# Fitting an antibody to an acidic site on a HicB-like antitoxin

This site poses a mixed chemical problem: acidic side chains lie beside exposed methionine, tryptophan and small aliphatic residues, so a binder must cover greasy surface while accommodating negative charge. The target is a bacterial protein containing a HicB-like antitoxin domain, and the binder is an antibody Fv.

Target sequence: MSLQDYTTVIRPDDNGTYVAYIPAITGCHAWGQTPDEARAELINVFAMIQEEYAEKGLPMPHDVELVIANAS

Starting design: VH: EVQLVESGGGLVQPGGSLRLSCAASGFTFRGYGMHWVRQAPGKGLEWVAEFDGDDGNTYYADSVKGRFTISADTSKNTAYLQMNSLRAEDTAVYYCARTRSRSSPYYPNRSMGYWGQGTLVTVSS VL: DIQMTQSPSSLSASVGDRVTITCRASQSVRRLLAWYQQKPGKAPKLLIYSASTLQSGVPSRFSGSRSGTDFTLTISSLQPEDFATYYCQQGYSDVVTFGQGTKVEIK

Folding the sequences together gives this model.
Amino acid sequence: MSLQDYTTVIRPDDNGTYVAYIPAITGCHAWGQTPDEARAELINVFAMIQEEYAEKGLPMPHDVELVIANAS
Amino acid sequence: EVQLVESGGGLVQPGGSLRLSCAASGFTFRGYGMHWVRQAPGKGLEWVAEFDGDDGNTYYADSVKGRFTISADTSKNTAYLQMNSLRAEDTAVYYCARTRSRSSPYYPNRSMGYWGQGTLVTVSS
Amino acid sequence: DIQMTQSPSSLSASVGDRVTITCRASQSVRRLLAWYQQKPGKAPKLLIYSASTLQSGVPSRFSGSRSGTDFTLTISSLQPEDFATYYCQQGYSDVVTFGQGTKVEIK
Repeated sequence: MSLQDYTTVIRPDDNGTYVAYIPAITGCHAWGQTPDEARAELINVFAMIQEEYAEKGLPMPHDVELVIANAS
Repeated sequence: EVQLVESGGGLVQPGGSLRLSCAASGFTFRGYGMHWVRQAPGKGLEWVAEFDGDDGNTYYADSVKGRFTISADTSKNTAYLQMNSLRAEDTAVYYCARTRSRSSPYYPNRSMGYWGQGTLVTVSS
Repeated sequence: DIQMTQSPSSLSASVGDRVTITCRASQSVRRLLAWYQQKPGKAPKLLIYSASTLQSGVPSRFSGSRSGTDFTLTISSLQPEDFATYYCQQGYSDVVTFGQGTKVEIK
């Protein structure tokens, strides 16, 4: 699976920085001073995760569907 | 703007002690790695120690293990290097450095994007 | 500890030359390899991180590559301001290590 097979979320963090993460993969997150920098850092994190899964011989998780909960 | 300012260097006799300080501004320690890297006159870079700002873990080069202690005071936004049992081979400029970004579970971010000006430590009889 | 072996120890080159510096790790460091430039009397400056990613503000004539445990810093067209010493650094193991440095002199 490649990075573009996954949904990426980018949002502001506590320090005036941005966090980028992939909800489908626990621990796949990164930070940057701008949204673009956070996304660039996530590429590096994702590459390490790909190496980890390849070493273990495990399939990477499938993406998740983001569903916005409607008010009842 | 991220700034790092080292202080506490000086002349000390073998077997003596010094405490170096690294005053940080423009960020908080939470999540960032802080490092000490030294350079003996005319020599290359030698990593000394790391303080992980996320979990507080510390790491040391074998050449200083047991003699040096890295720490941080988050209320003062300052990192420290306590150097004990100093030897002539510890003579160097000591740089404080911060990692470019924060580490994540799969990616230890130890690329040092920000450096201070260095402080000279001379260990001589 | 993971040893980082740089080569060459020094080199002389002319402005406009392509310069290549290599760094070999004694065991896998994954992609966790950085390159630094240091000019006399100054702190090191980060050039490349994650083996091949260019740090913000660094000229595009600098590039990094990886083949297993062998890493390469390339300066595609050497400029007068590139006179400096270059260091590689692995950040994979608990103990961080630098290569011994490569001094680049301009003819």

Numbering is sequential along each chain and follows no antibody scheme. All structures and outcomes here are computed, and however believable, none has been measured.

Initially, CDR-H3 reaches across the target's strands and onto a helix, which CDR-L1 also contacts. Each round edits the baseline, the best design so far.

## Round 1

Problem: How does light-chain Y49R+T53V, in the framework and CDR-L2, fare?

Solution: It ranks far lower. Y49 grazes target E41 and N44, and T53 grazes N44, but the variant cannot be placed reliably on the target. Such faint contacts do not explain so large a loss.

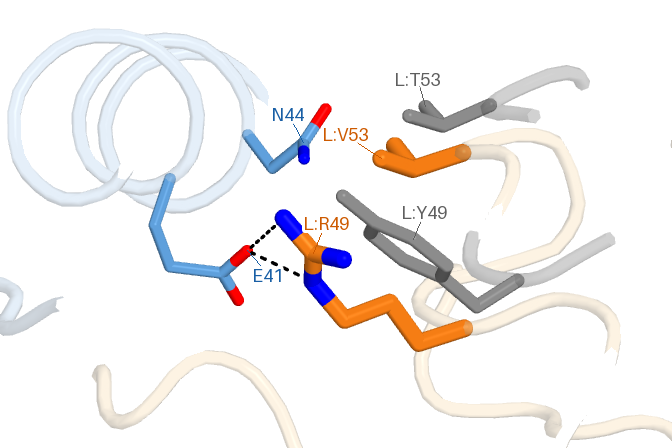
Light-chain Y49R+T53V near target E41 and N44, with old side chains gray, new ones orange and target residues blue. The close-ups each come from a single predicted structure, whose polar contacts are dashed; only those that persist from model to model count as bonds in the text.

## Round 2

Problem: What follows from heavy-chain R100P+P105E in CDR-H3?

Solution: Predicted binding is much weaker, with no dependable pose. R100 forms a salt bridge with target E41, which proline cannot keep. P105 rests on target G27 and H29, and glutamate there brings negative charge toward an acidic site. Either edit could be responsible.

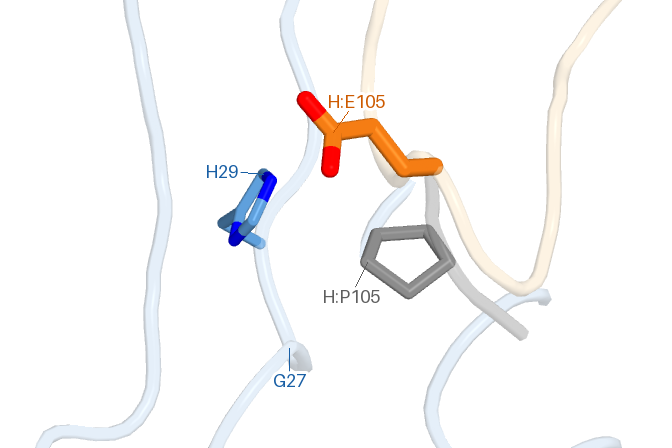
Heavy-chain P105E beside target G27 and H29.

## Round 3

Problem: Where does heavy-chain Y106P + light-chain S50T, in CDR-H3 and CDR-L2, rank?

Solution: About level, so the baseline stays. Y106 lies against target G27, I49 and E52, whereas proline keeps only G27. T50 brushes target N44 as serine does. Neighboring CDR-H3 residues lose contact with target H29 and N44, but heavy-chain T28 gains hydrogen bonds to target N15, perhaps compensating.

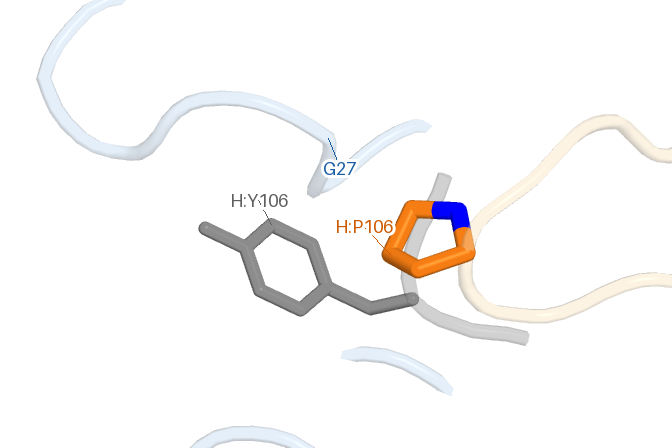
Heavy-chain Y106P near target G27, with the old binder laid onto the new pose.

## Round 4

Problem: What does heavy-chain R100P+Y107F do in CDR-H3?

Solution: The modelled interface deteriorates sharply, leaving no trustworthy pose. Phenylalanine retains the ring that Y107 sets against target N44, V45 and M48. Suspicion therefore falls on proline removing the bridge to target E41, though the missing hydroxyl may also matter.

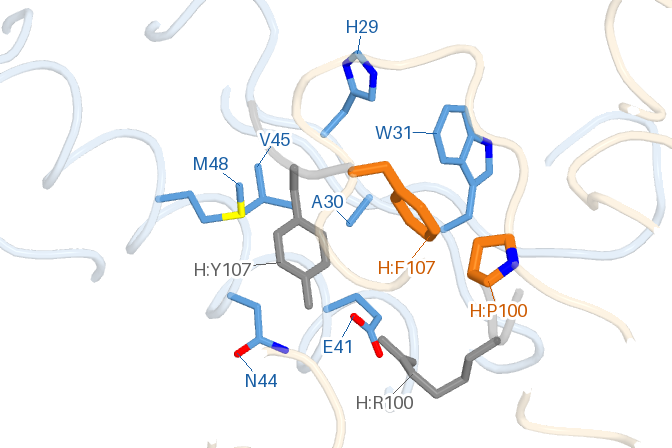
Heavy-chain R100P+Y107F with target E41, N44, V45 and M48.

## Round 5

Problem: How does light-chain R31S+L32F, in CDR-L1, compare with the baseline?

Solution: It is predicted to bind more weakly. R31 covers target A47 and M48, while serine reaches only M48. F32 meets that methionine as leucine does, but light-chain R30 loses it, and heavy-chain P105 loses target H29. The shorter serine, the bulkier ring or both may upset the fit.

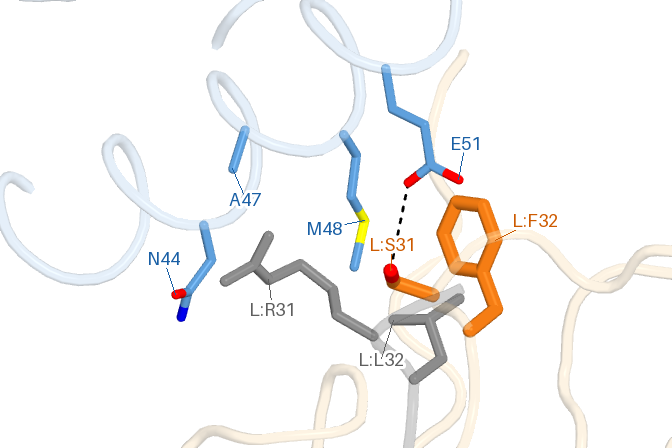
Light-chain R31S+L32F facing target N44, A47, M48 and E51.

## Round 6

Problem: What happens with heavy-chain R100P+N109P in CDR-H3?

Solution: The design ranks far lower and finds no convincing pose. N109 only skims target E41, the salt-bridge partner of R100. Every pairing with R100P has fallen steeply, suggesting that lost charge or a constrained backbone is costly, although that edit is not isolated.

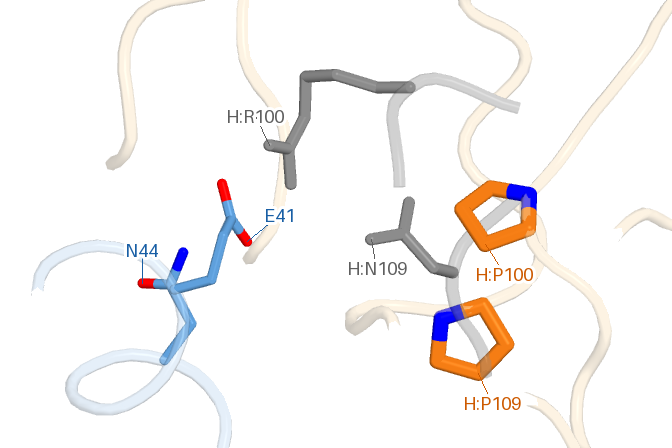
Heavy-chain R100P+N109P near target E41 and N44.

## Round 7

Problem: What is the effect of the framework edit light-chain Y49A alone?

Solution: Predicted binding is far weaker, and the pose becomes uncertain. The tyrosine evidently matters despite its marginal contact with target E41 and N44. Its ring may support the neighboring loops, a job that neither alanine nor the arginine of round 1 would do well.

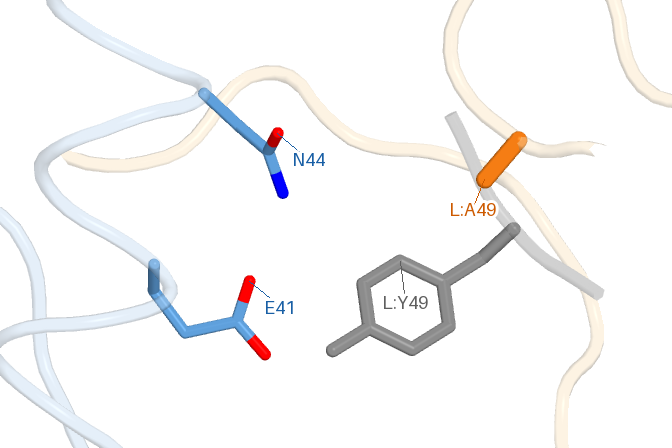
Light-chain Y49A beside target E41 and N44.

## Round 8

Problem: How does heavy-chain R102Y + light-chain S50E, in CDR-H3 and CDR-L2, turn out?

Solution: It ranks lower, without a reliable pose. R102 pairs with target D13 and leans on W31; tyrosine might preserve the packing but cannot supply the charge. Glutamate replacing S50, at the edge of target N44, could also be repelled by nearby acids.

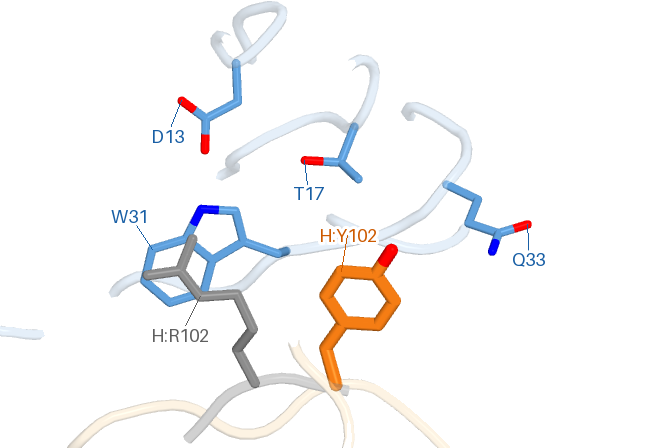
Heavy-chain R102Y with target D13, T17, W31 and Q33.

## Round 9

Problem: What comes of heavy-chain S101Y + light-chain L32F, in CDR-H3 and CDR-L1?

Solution: The modelled interface deteriorates. S101 hydrogen-bonds to the backbone of target W31 and touches E41, while L32 meets target M48. No clear pose emerges for the variant. Both replacements are larger, so crowding is plausible at either position.

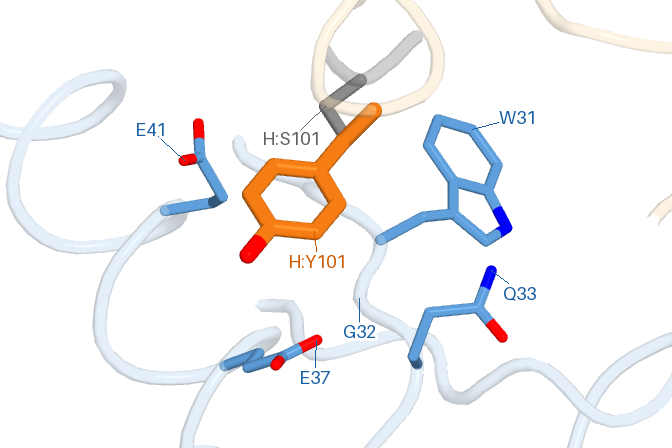
Heavy-chain S101Y near target W31, Q33, E37 and E41.

## Round 10

Problem: Does heavy-chain Y107G + light-chain V29I, in CDR-H3 and CDR-L1, change the ranking?

Solution: Yes, it ranks lower, and its placement is unresolved. Glycine removes the ring covering target N44, V45 and M48. That seems the likelier cause, since V29 has no consistent target contact, but isoleucine could disturb its own loop.

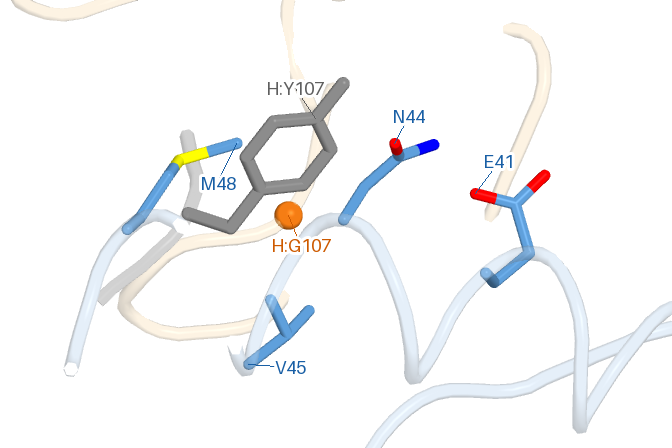
Heavy-chain Y107G opposite target E41, N44, V45 and M48.

## Round 11

Problem: How does light-chain S50R in CDR-L2 fare?

Solution: It is predicted to bind much more weakly. Serine just reaches target N44, and arginine yields no credible pose. With threonine tolerated and glutamate part of a losing pair, the position appears short of room for long side chains of either charge.

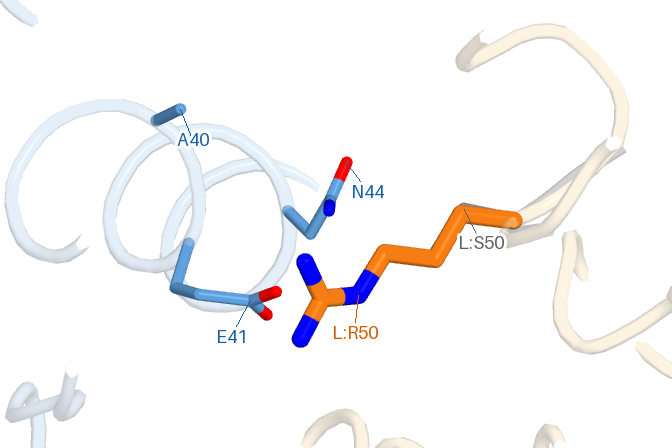
Light-chain S50R near target A40, E41 and N44, with the variant laid onto the earlier design's pose.

## Round 12

Problem: What results from heavy-chain R100Q+Y107L in CDR-H3?

Solution: Predicted binding is weaker. Leucine keeps the tyrosine's contacts with target N44, V45 and M48, and light-chain T53 gains a hydrogen bond to target N44. Glutamine, however, reduces the salt bridge with target E41 to a glancing touch. Lost charge is a reasonable explanation, though the lost aromatic ring may contribute.

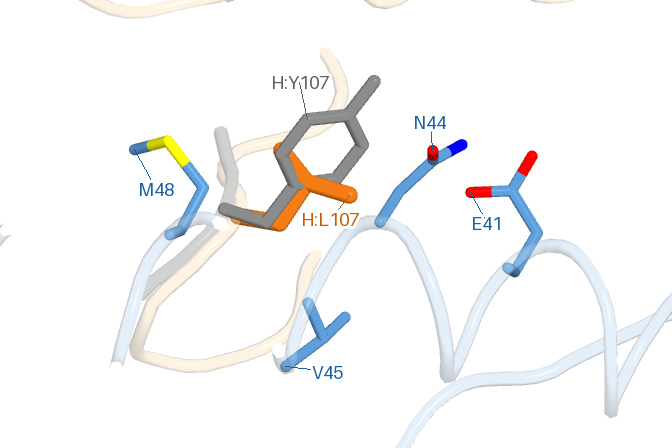
Heavy-chain Y107L against target E41, N44, V45 and M48.

## Round 13

Problem: What does heavy-chain T28N in CDR-H1 do?

Solution: The ranking hardly moves, and the edit is not kept. Threonine has a faint contact with target N15, and asparagine makes no lasting one, so there is probably little to lose.

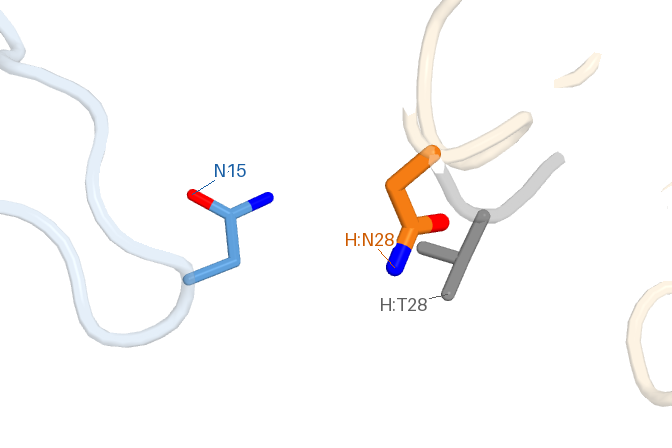
Heavy-chain T28N near target N15.

## Round 14

Problem: How does heavy-chain S104V+Y106W in CDR-H3 compare?

Solution: Predicted binding is about the same, and the baseline stands. S104 touches target H29, while valine also reaches W31 and V45. Tryptophan keeps the tyrosine's contacts and adds a hydrogen bond to the backbone of target T26. The contacts do not explain why these additions bring no gain.

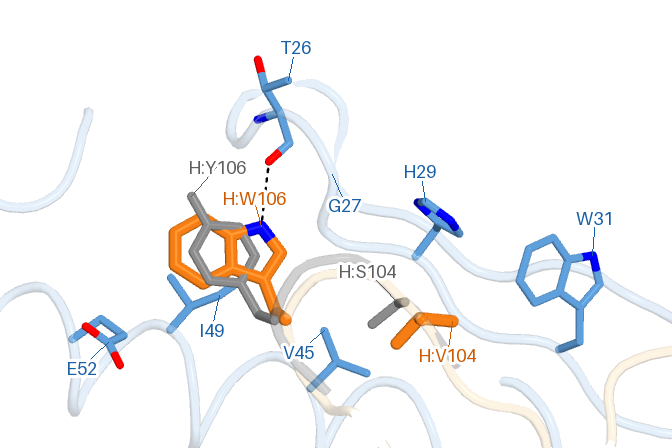
Heavy-chain S104V+Y106W with target T26, G27, H29, W31, V45, I49 and E52.

## Round 15

Problem: What follows from light-chain R31L+S52D, in CDR-L1 and CDR-L2?

Solution: The design ranks higher and becomes the baseline. Leucine covers target A47 and M48 just as arginine does, and a nonpolar side chain plausibly suits that greasy patch better. Neither S52 nor D52 steadily contacts the target, but an indirect contribution cannot be excluded.

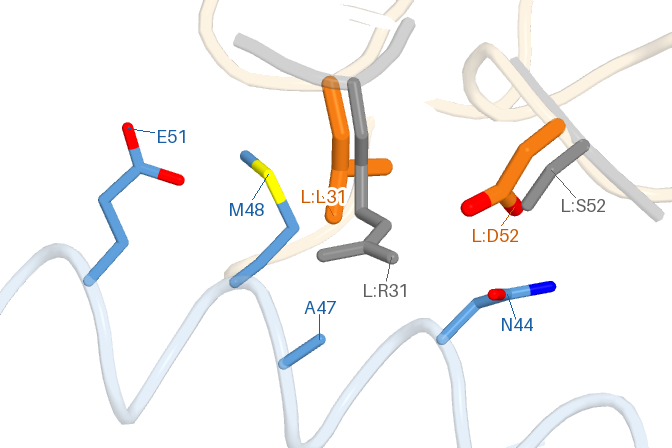
Light-chain R31L+S52D with target N44, A47, M48 and E51.

## Round 16

Problem: What happens with heavy-chain S101G in CDR-H3?

Solution: The modelled interface improves, and the edit is carried forward. Serine's hydrogen bond to the backbone of target W31 disappears with nothing replacing it, so contacts do not explain the gain. Glycine may let the loop settle in a tight space, consistent with the loss when tyrosine is among the edits in round 9.

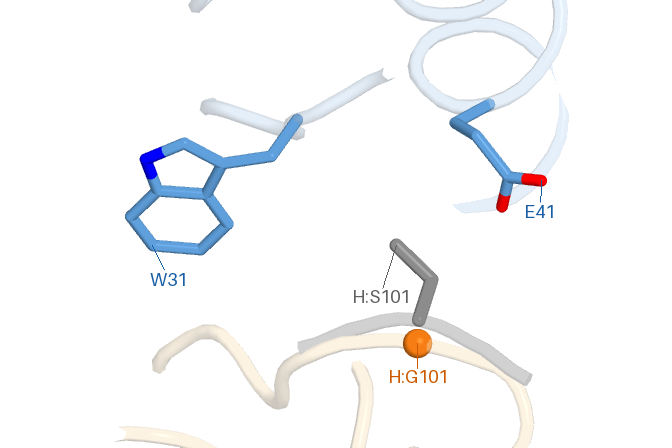
Heavy-chain S101G beside target W31 and E41.

## Round 17

Problem: Where does light-chain V95T in CDR-L3 rank?

Solution: Roughly even with the baseline, which is retained. Neither residue holds a contact with the target, and their similar shapes probably leave the loop undisturbed.

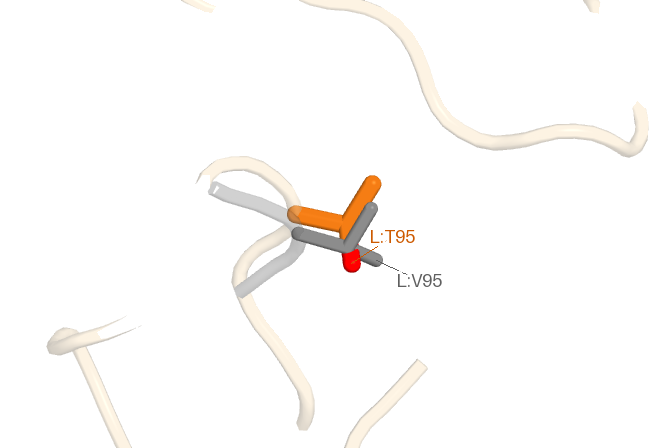
Light-chain V95T, with no target residue close enough to draw.

## Round 18

Problem: How does heavy-chain G31D + light-chain R30K, in CDR-H1 and CDR-L1, fare?

Solution: It is predicted to bind more tightly, and both edits are kept. Aspartate hydrogen-bonds to target N15, where glycine has no stable contact. Lysine preserves arginine's packing against target M48 and E51 and its salt bridges to E52 and E55, while light-chain Y92 loses contact with target M48. The new hydrogen bond may explain the gain, but the edits are not tested separately.

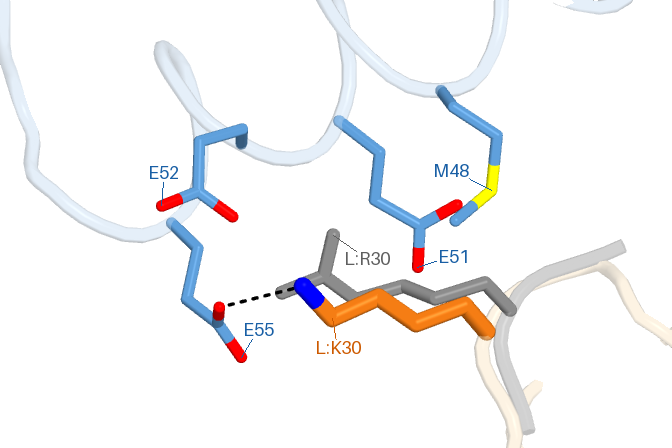
Light-chain R30K facing target M48, E51, E52 and E55.

## The resulting design

The best design carries heavy-chain G31D+S101G and light-chain R30K+R31L+S52D. It ranks far higher than the start, and its interface is predicted with moderate confidence.

Final design: VH: EVQLVESGGGLVQPGGSLRLSCAASGFTFRDYGMHWVRQAPGKGLEWVAEFDGDDGNTYYADSVKGRFTISADTSKNTAYLQMNSLRAEDTAVYYCARTRGRSSPYYPNRSMGYWGQGTLVTVSS VL: DIQMTQSPSSLSASVGDRVTITCRASQSVKLLLAWYQQKPGKAPKLLIYSADTLQSGVPSRFSGSRSGTDFTLTISSLQPEDFATYYCQQGYSDVVTFGQGTKVEIK

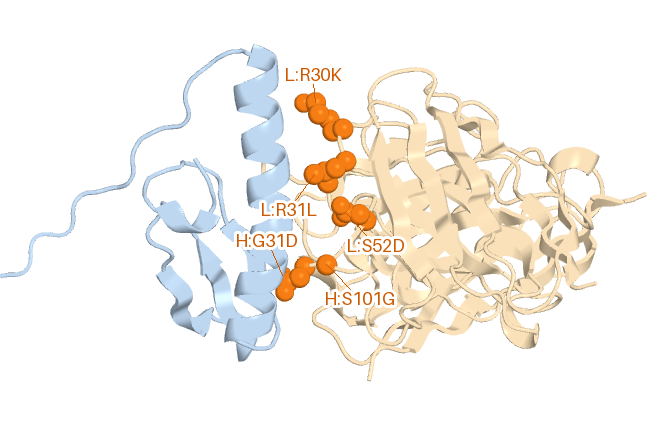
The whole final complex, with the target pale blue, the binder pale orange and side chains that differ from the start as orange spheres.

## What this target wants from a binder

The predictions favor positive side chains placed against particular acids. Heavy-chain R100 pairs with target E41, and heavy-chain R102 with target D13. Light-chain K30 bridges to target E52 and E55, and light-chain R66 to target E51.

Between these charges, they favor nonpolar cover around target M48, supplied by heavy-chain Y107 and light-chain L31 and L32. They also favor tyrosine at light-chain 49, a small residue at light-chain 50, glycine at heavy-chain 101 and possibly a hydrogen-bond partner for target N15 at heavy-chain 31. Heavy-chain 104 and 106 appear more tolerant, and extra contacts there bring no clear benefit.

The clearest things to avoid are stripping the ring from light-chain Y49 and putting arginine at light-chain 50, acidic though the target is. Paired edits also argue against proline at heavy-chain 100, removing either CDR-H3 salt bridge, glycine at heavy-chain 107, and added bulk at heavy-chain 101 or light-chain 32.